# Nanobody mutants against Rap guanine nucleotide exchange factor 6

The target was Rap guanine nucleotide exchange factor 6 from Protostomia.

Target sequence: MARASERHFLHCLKKHIPQRTADDLDIIYAYLRGLEALSSLREPALRAICKNVRYEFHDANDILYCRGEISSCWYILLTGSVFIDGSMFLPRSSFGKRTAGCARRPNECLILEPSEMIVVSL

Starting nanobody, numbered sequentially along the chain: DVQLVESGGGLVQPGGSLRLSCAASGRNFSIYLMGWFRQAPGKEREFIGAIFWDDGKPYYALSEYGRFTISRDNSKNTLYLQMNSLRPEDTAVYYCAAMEKPVQVDMGNFDYWGQGTLVTVSS

Computed backbone of the complex, before any changes:
Amino acid sequence: MARASERHFLHCLKKHIPQRTADDLDIIYAYLRGLEALSSLREPALRAICKNVRYEFHDANDILYCRGEISSCWYILLTGSVFIDGSMFLPRSSFGKRTAGCARRPNECLILEPSEMIVVSL
Amino acid sequence: DVQLVESGGGLVQPGGSLRLSCAASGRNFSIYLMGWFRQAPGKEREFIGAIFWDDGKPYYALSEYGRFTISRDNSKNTLYLQMNSLRPEDTAVYYCAAMEKPVQVDMGNFDYWGQGTLVTVSS
Repeated sequence: MARASERHFLHCLKKHIPQRTADDLDIIYAYLRGLEALSSLREPALRAICKNVRYEFHDANDILYCRGEISSCWYILLTGSVFIDGSMFLPRSSFGKRTAGCARRPNECLILEPSEMIVVSL
Repeated sequence: DVQLVESGGGLVQPGGSLRLSCAASGRNFSIYLMGWFRQAPGKEREFIGAIFWDDGKPYYALSEYGRFTISRDNSKNTLYLQMNSLRPEDTAVYYCAAMEKPVQVDMGNFDYWGQGTLVTVSS
């Protein structure tokens, strides 16, 4: 993966959302378009995501969300690892999408090591 | 299309060490997550750990933390599992596996598997 491109993406992603320029949104779009977790989205939907997508960092042993919480977002893991319902999720995986008919988290999400993630609002 | 061949298994005494190798062949390994699994007699196959080929960063199952080390040698296209302080409960067939599109670590997501190499830890 091109490390300079990833650093530029992260710089744009970490800006306060109202301060994102059209150029920032293009950089975010170019990166997200290459992610498997978003590969089924058509360009208008993906560009809409770029307007509000955000970055989060969490330390080892944080509980990212608890069983029963309202699901308001889902995640794409950039670095680190998380544990959900007996399964480990590694970078480039996605998690936390709502299941059919359930607006609440079915399982907790444990942060296993310092982790960076993309957060996609519902 | 990746072919995987494990080697280095055998009989070892408790407390001993063993290094398993997984020779990989194919193209474009940089996109692969490579992993180790094991299956003890009468048990389900369990995840040990994995490594992204491109940056060499390993990830380990919680239960195996501290005694096992995963590494790879890019020049030899070989994945390694270094096992230290071996115990009789480590007796199992050890498998090398590869996955192109890591979604979650689950046996069903690994597309390529070796035939396995037997490790027996016995006094």

All structures and binding outcomes here are predictions, with no experimental measurements behind them.

## 1. Phe52 to Leu

The binder's Phe52, in CDR2, lay against target Leu90 and Pro91 and was changed to Leu. The mutant was predicted to bind about as well as the starting design, which was retained. Leu52 made no stable target contact, but binder Tyr59 reached target Met88, binder Leu62 reached target Leu110, and binder Val103 formed a backbone hydrogen bond with target Leu90. These gains may have offset the loss of the ring.

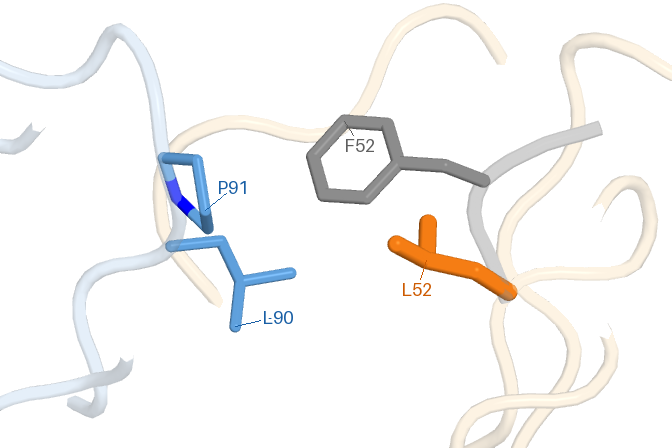
Phe52 to Leu beside target Leu90 and Pro91, with the old side chain gray, the new one orange and target residues blue. In every panel, a dashed line is a polar contact in that particular model; the description keeps to bonds found in a majority of the models.

## 2. Gln104 to Ala

In CDR3, binder Gln104, which rested on target Phe89, was shortened to Ala. The edit was computed to be favorable, and this mutant became the best design so far. Ala104 still touched Phe89, suggesting that a methyl group was enough for this aromatic surface and avoided the cost of confining a flexible, polar side chain.

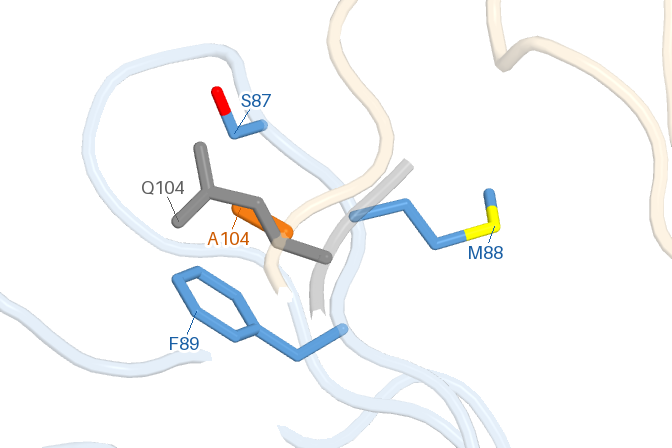
Gln104 to Ala, with target Ser87, Met88 and Phe89.

## 3. Tyr59 to His

His replaced binder Tyr59, a CDR2 residue in contact with target Ser81, Leu90 and Pro91. This mutant was predicted to bind worse, so Tyr stayed. His59 kept the contacts with Leu90 and Pro91 but no longer reached Ser81. The smaller, more polar ring probably covered this largely nonpolar patch less well.

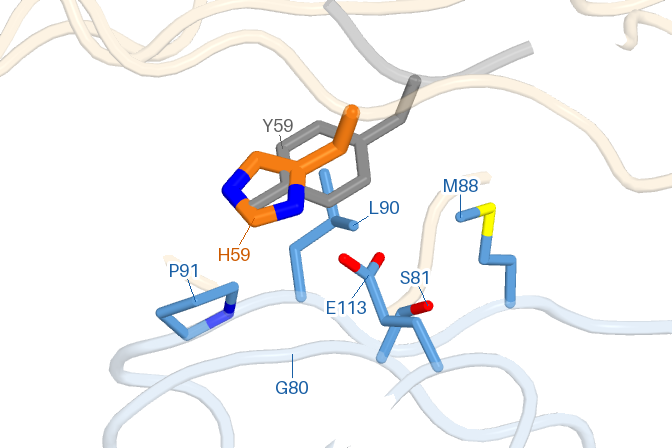
Tyr59 to His, with target residues including Ser81, Met88, Leu90 and Pro91.

## 4. Leu33 to His

Binder Leu33 in CDR1, which touched target Leu90, was changed to His. The edit was computed to be strongly unfavorable and was dropped. The mutant could not be placed reliably on the target, leaving its contacts unknown. A polar ring was plausibly a poor substitute in a hydrophobic contact between two leucines.

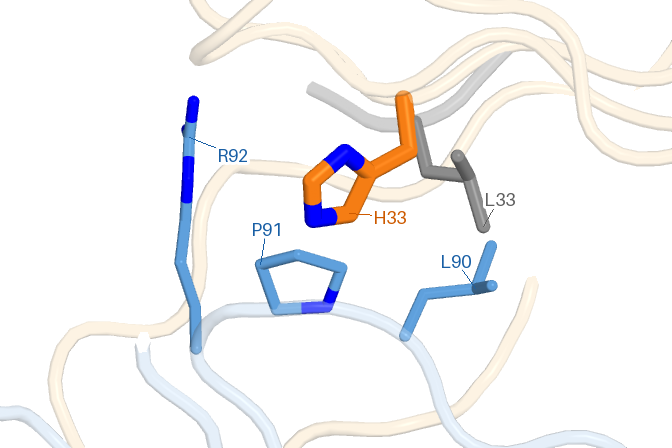
Leu33 to His, superimposed on the earlier design's pose, with target Leu90, Pro91 and Arg92.

## 5. Asn28 to Ile

Binder Asn28, a CDR1 residue with no lasting target contact, was replaced with Ile. The mutant was predicted to bind better and became the best design so far, carrying Ile28 with Ala104.

Ile28 made no lasting contact either. However, binder Tyr32 gained hydrogen bonds to the backbone of target Leu90 and Pro91 and settled against target Arg92, while binder Lys101 lost a salt bridge to target Glu36. The benefit was probably indirect, through a CDR1 conformation that brought Tyr32 onto the target.

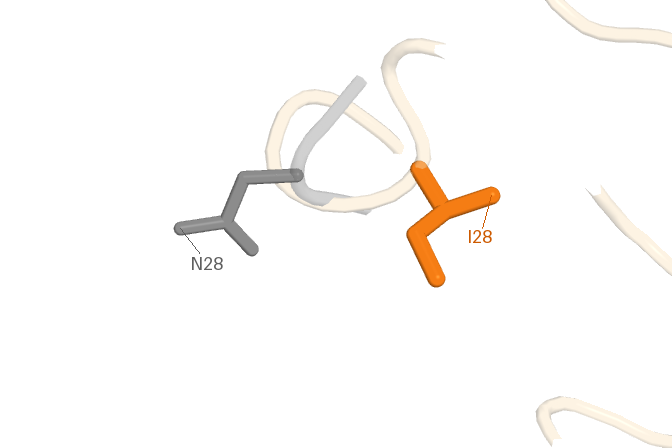
Asn28 to Ile, with no target residue near enough to be drawn.

## 6. Tyr32 to Phe

Changing binder Tyr32 to Phe removed the hydroxyl from the CDR1 residue that bonded to the backbone of target Leu90 and Pro91 and leaned on Arg92. Predicted binding was far worse, and Tyr was kept. Phe32 preserved the Arg92 contact but made neither hydrogen bond, which pointed to the hydroxyl as a major part of this residue's contribution.

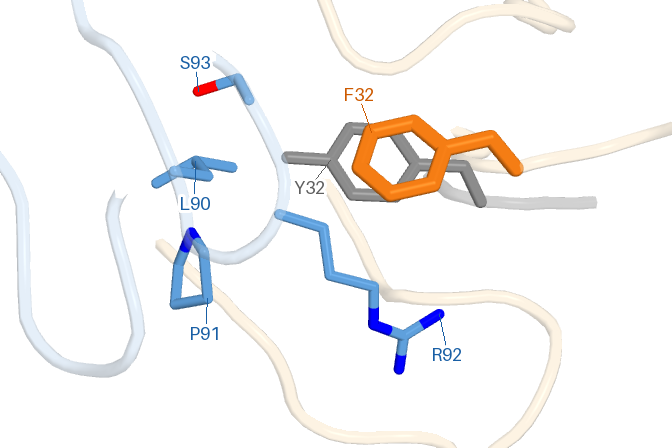
Tyr32 to Phe, with target Leu90, Pro91, Arg92 and Ser93.

## 7. Val105 to Leu

Binder Val105 in CDR3 shared a backbone hydrogen bond with target Met88 and nestled against Met88 and Leu90. Its replacement with Leu was computed to be unfavorable and was not carried forward.

Leu105 kept those interactions, and binder Asp106 gained a hydrogen bond to target Ser87. Yet binder Leu33 parted from target Leu90, and the binder's framework residue Leu62 from target Phe83 and Leu112. The longer side chain may have shifted the binder enough to loosen packing elsewhere.

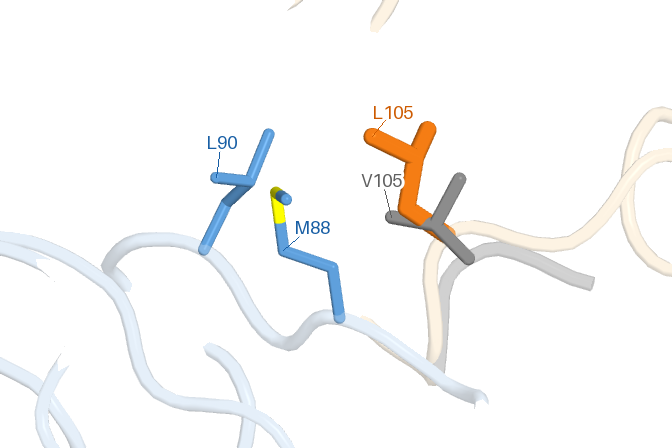
Val105 to Leu, with target Met88 and Leu90.

## 8. Pro102 to Asn

Asn was substituted for binder Pro102, which sat in CDR3 against target Glu36, Arg92 and Ser93. The mutant was predicted to bind much worse and was set aside. Asn102 still touched Arg92 and Ser93 and added hydrogen bonds to Glu36 and the Arg92 backbone, so the contacts did not explain the result. Proline restricts the backbone and may have held CDR3 in a suitable shape.

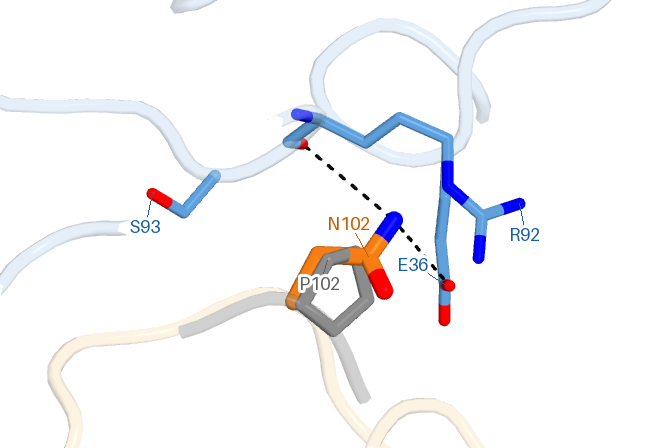
Pro102 to Asn, with target Glu36, Arg92 and Ser93.

## 9. Val105 to Thr

Binder Val105, backbone-bonded to target Met88 and in contact with Met88 and Leu90, was changed to the similarly shaped Thr. This edit was computed to be highly unfavorable, and Val remained. The binder adopted a different pose, in which Thr105 only grazed Leu90 and the backbone bond was absent. Since size had hardly changed, the likely cause was a hydroxyl placed against a hydrophobic surface.

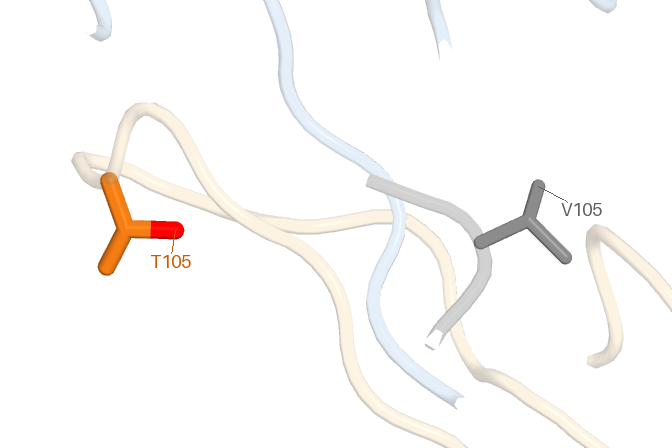
Val105 to Thr, with the earlier binder superimposed on the mutant's pose and no target residue near enough to be drawn.

## 10. Pro102 to Leu

Leu took the place of binder Pro102 next to target Glu36, Arg92 and Ser93. Predicted to bind far worse than the best design so far, the mutant was discarded. Leu102 touched Glu36 and Arg92 but not Ser93. A polar and a nonpolar replacement had now both fared poorly, supporting the inference that proline's compact, constrained ring was what mattered.

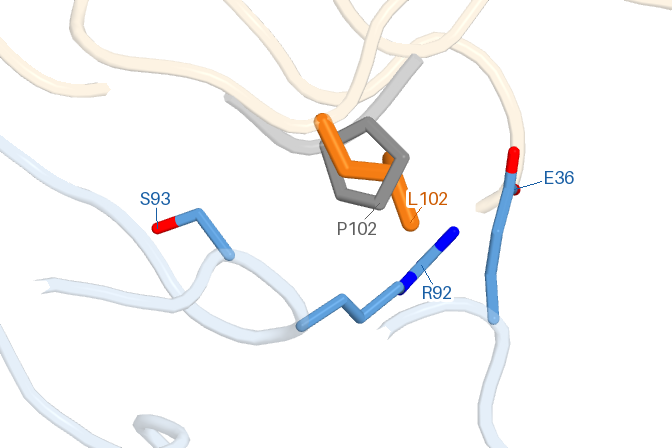
Pro102 to Leu, with target Glu36, Arg92 and Ser93.

## 11. Tyr59 to Ser

In the best design so far, binder Tyr59 covered target Ser81, Met88 and Leu90. Reducing it to Ser was computed to be very unfavorable, and the edit was rejected. Ser59 had no persistent target contact, and binder Leu62 came away from target Phe83 and Leu112. Together with the milder loss for His, this suggested that the position needed a large ring, which may also have steadied the neighboring framework contact.

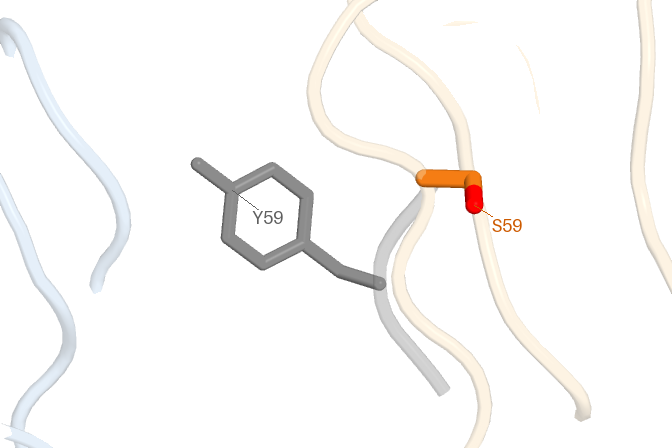
Tyr59 to Ser, with the earlier binder overlaid on the mutant's pose and no target residue close enough to show.

## 12. Val105 to Arg

Arg was introduced in place of binder Val105, which contacted target Met88 and Leu90 and paired with the Met88 backbone. The mutant was predicted to bind far worse and was not retained. No reliable binding pose emerged. A long, charged side chain presumably combined the excess size of Leu with a polarity mismatch like that of Thr.

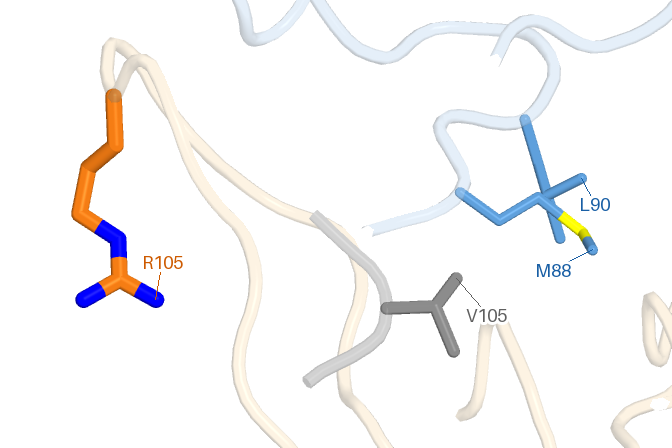
Val105 to Arg, superimposed on the earlier design's pose, with target Met88 and Leu90.

## 13. Phe52 to Leu

Binder Phe52 was again changed to Leu, now in the design carrying Ile28 and Ala104, where its ring touched only target Pro91. The edit was computed to be favorable, and the mutant became the best design so far.

Leu52 lay against both Leu90 and Pro91 of the target. The same edit had been neutral in the starting design, so the intervening edits may have seated the binder in a way that let a branched aliphatic side chain fit this nonpolar spot better than a flat ring.

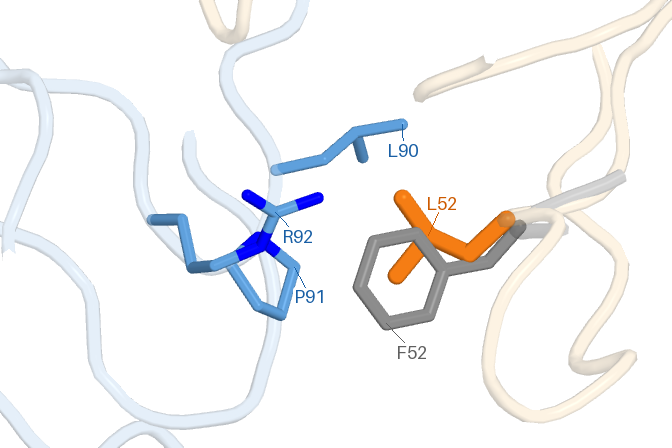
Phe52 to Leu, with target Leu90, Pro91 and Arg92.

## 14. Tyr32 to His

Binder Tyr32, hydrogen-bonded to the backbone of target Leu90 and Pro91 and resting on Arg92, was changed to His. The resulting nanobody was predicted to bind worse, so Tyr stayed. His32 made only marginal contact with Pro91. Although His can form hydrogen bonds, it was probably too short to reach the backbone as the Tyr hydroxyl had.

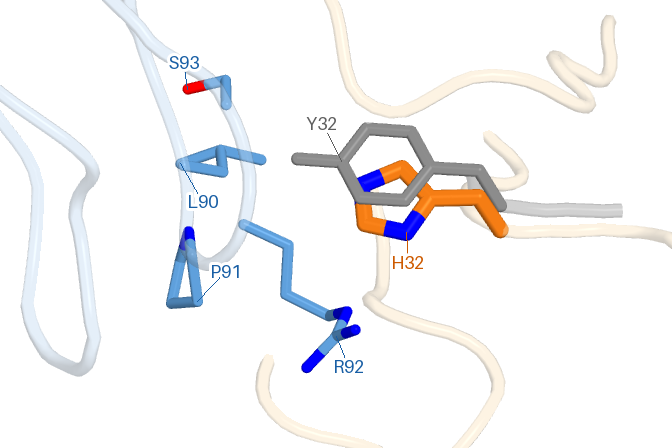
Tyr32 to His, with target Leu90, Pro91, Arg92 and Ser93.

## 15. Val103 to His

Binder Val103 in CDR3, which only brushed target Ser93, was replaced with His. Predicted binding was essentially unchanged, and the edit was not adopted. His103 touched Ser93 just as lightly, while binder Tyr59 lost its contact with target Met88. The side chain at position 103 seemed too peripheral for this change to matter much.

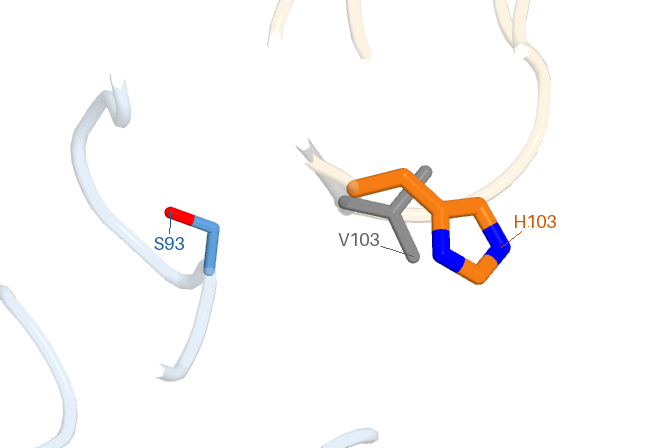
Val103 to His, with target Ser93.

## The final design and the target's preferences

The best design overall was mutant 13, which combined Asn28 to Ile, Phe52 to Leu and Gln104 to Ala. It was predicted to bind far better than the starting nanobody, and its interface was modelled with confidence.

Final sequence: DVQLVESGGGLVQPGGSLRLSCAASGRIFSIYLMGWFRQAPGKEREFIGAILWDDGKPYYALSEYGRFTISRDNSKNTLYLQMNSLRPEDTAVYYCAAMEKPVAVDMGNFDYWGQGTLVTVSS

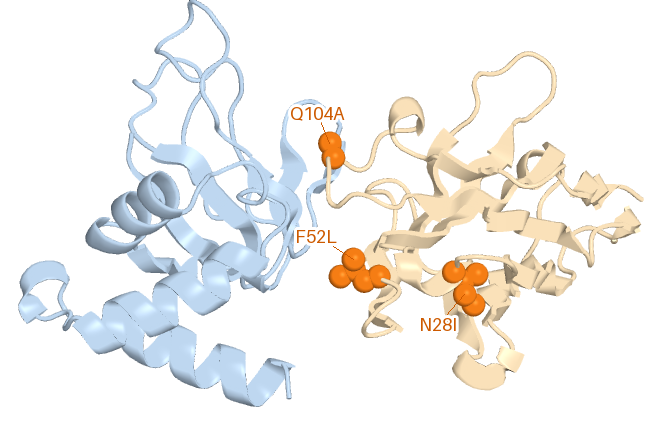
The final complex, with the target pale blue, the binder pale orange and the side chains that differ from the start as orange spheres.

The predictions favored a binder that surrounded target Met88, Leu90 and Pro91 with closely fitting hydrophobic groups. On the binder, this meant Leu at positions 33 and 52, the large ring of Tyr59, which also reached target Ser81, and the compact Val105, whose backbone bonded to that of target Met88. A small Ala at binder position 104 was preferred over Gln against target Phe89.

They also favored Tyr at binder position 32, with a hydroxyl able to reach the backbone of target Leu90 and Pro91, and Pro at binder position 102, beside target Glu36, Arg92 and Ser93. Binder Ile28 appeared to help indirectly, and Leu52 helped only once Ile28 and Ala104 were present. In the final model, binder Leu62 met target Phe83 and Leu112, and binder Lys57 and Lys101 formed salt bridges with target Glu113 and Glu36, respectively, although no edit tested these binder positions.

The binder changes to avoid, on these predictions, were a polar ring at position 33, added bulk or polarity at 105, a smaller side chain at 59, loss of the Tyr hydroxyl at 32 and replacement of the proline at 102, even by a residue that offered new hydrogen bonds.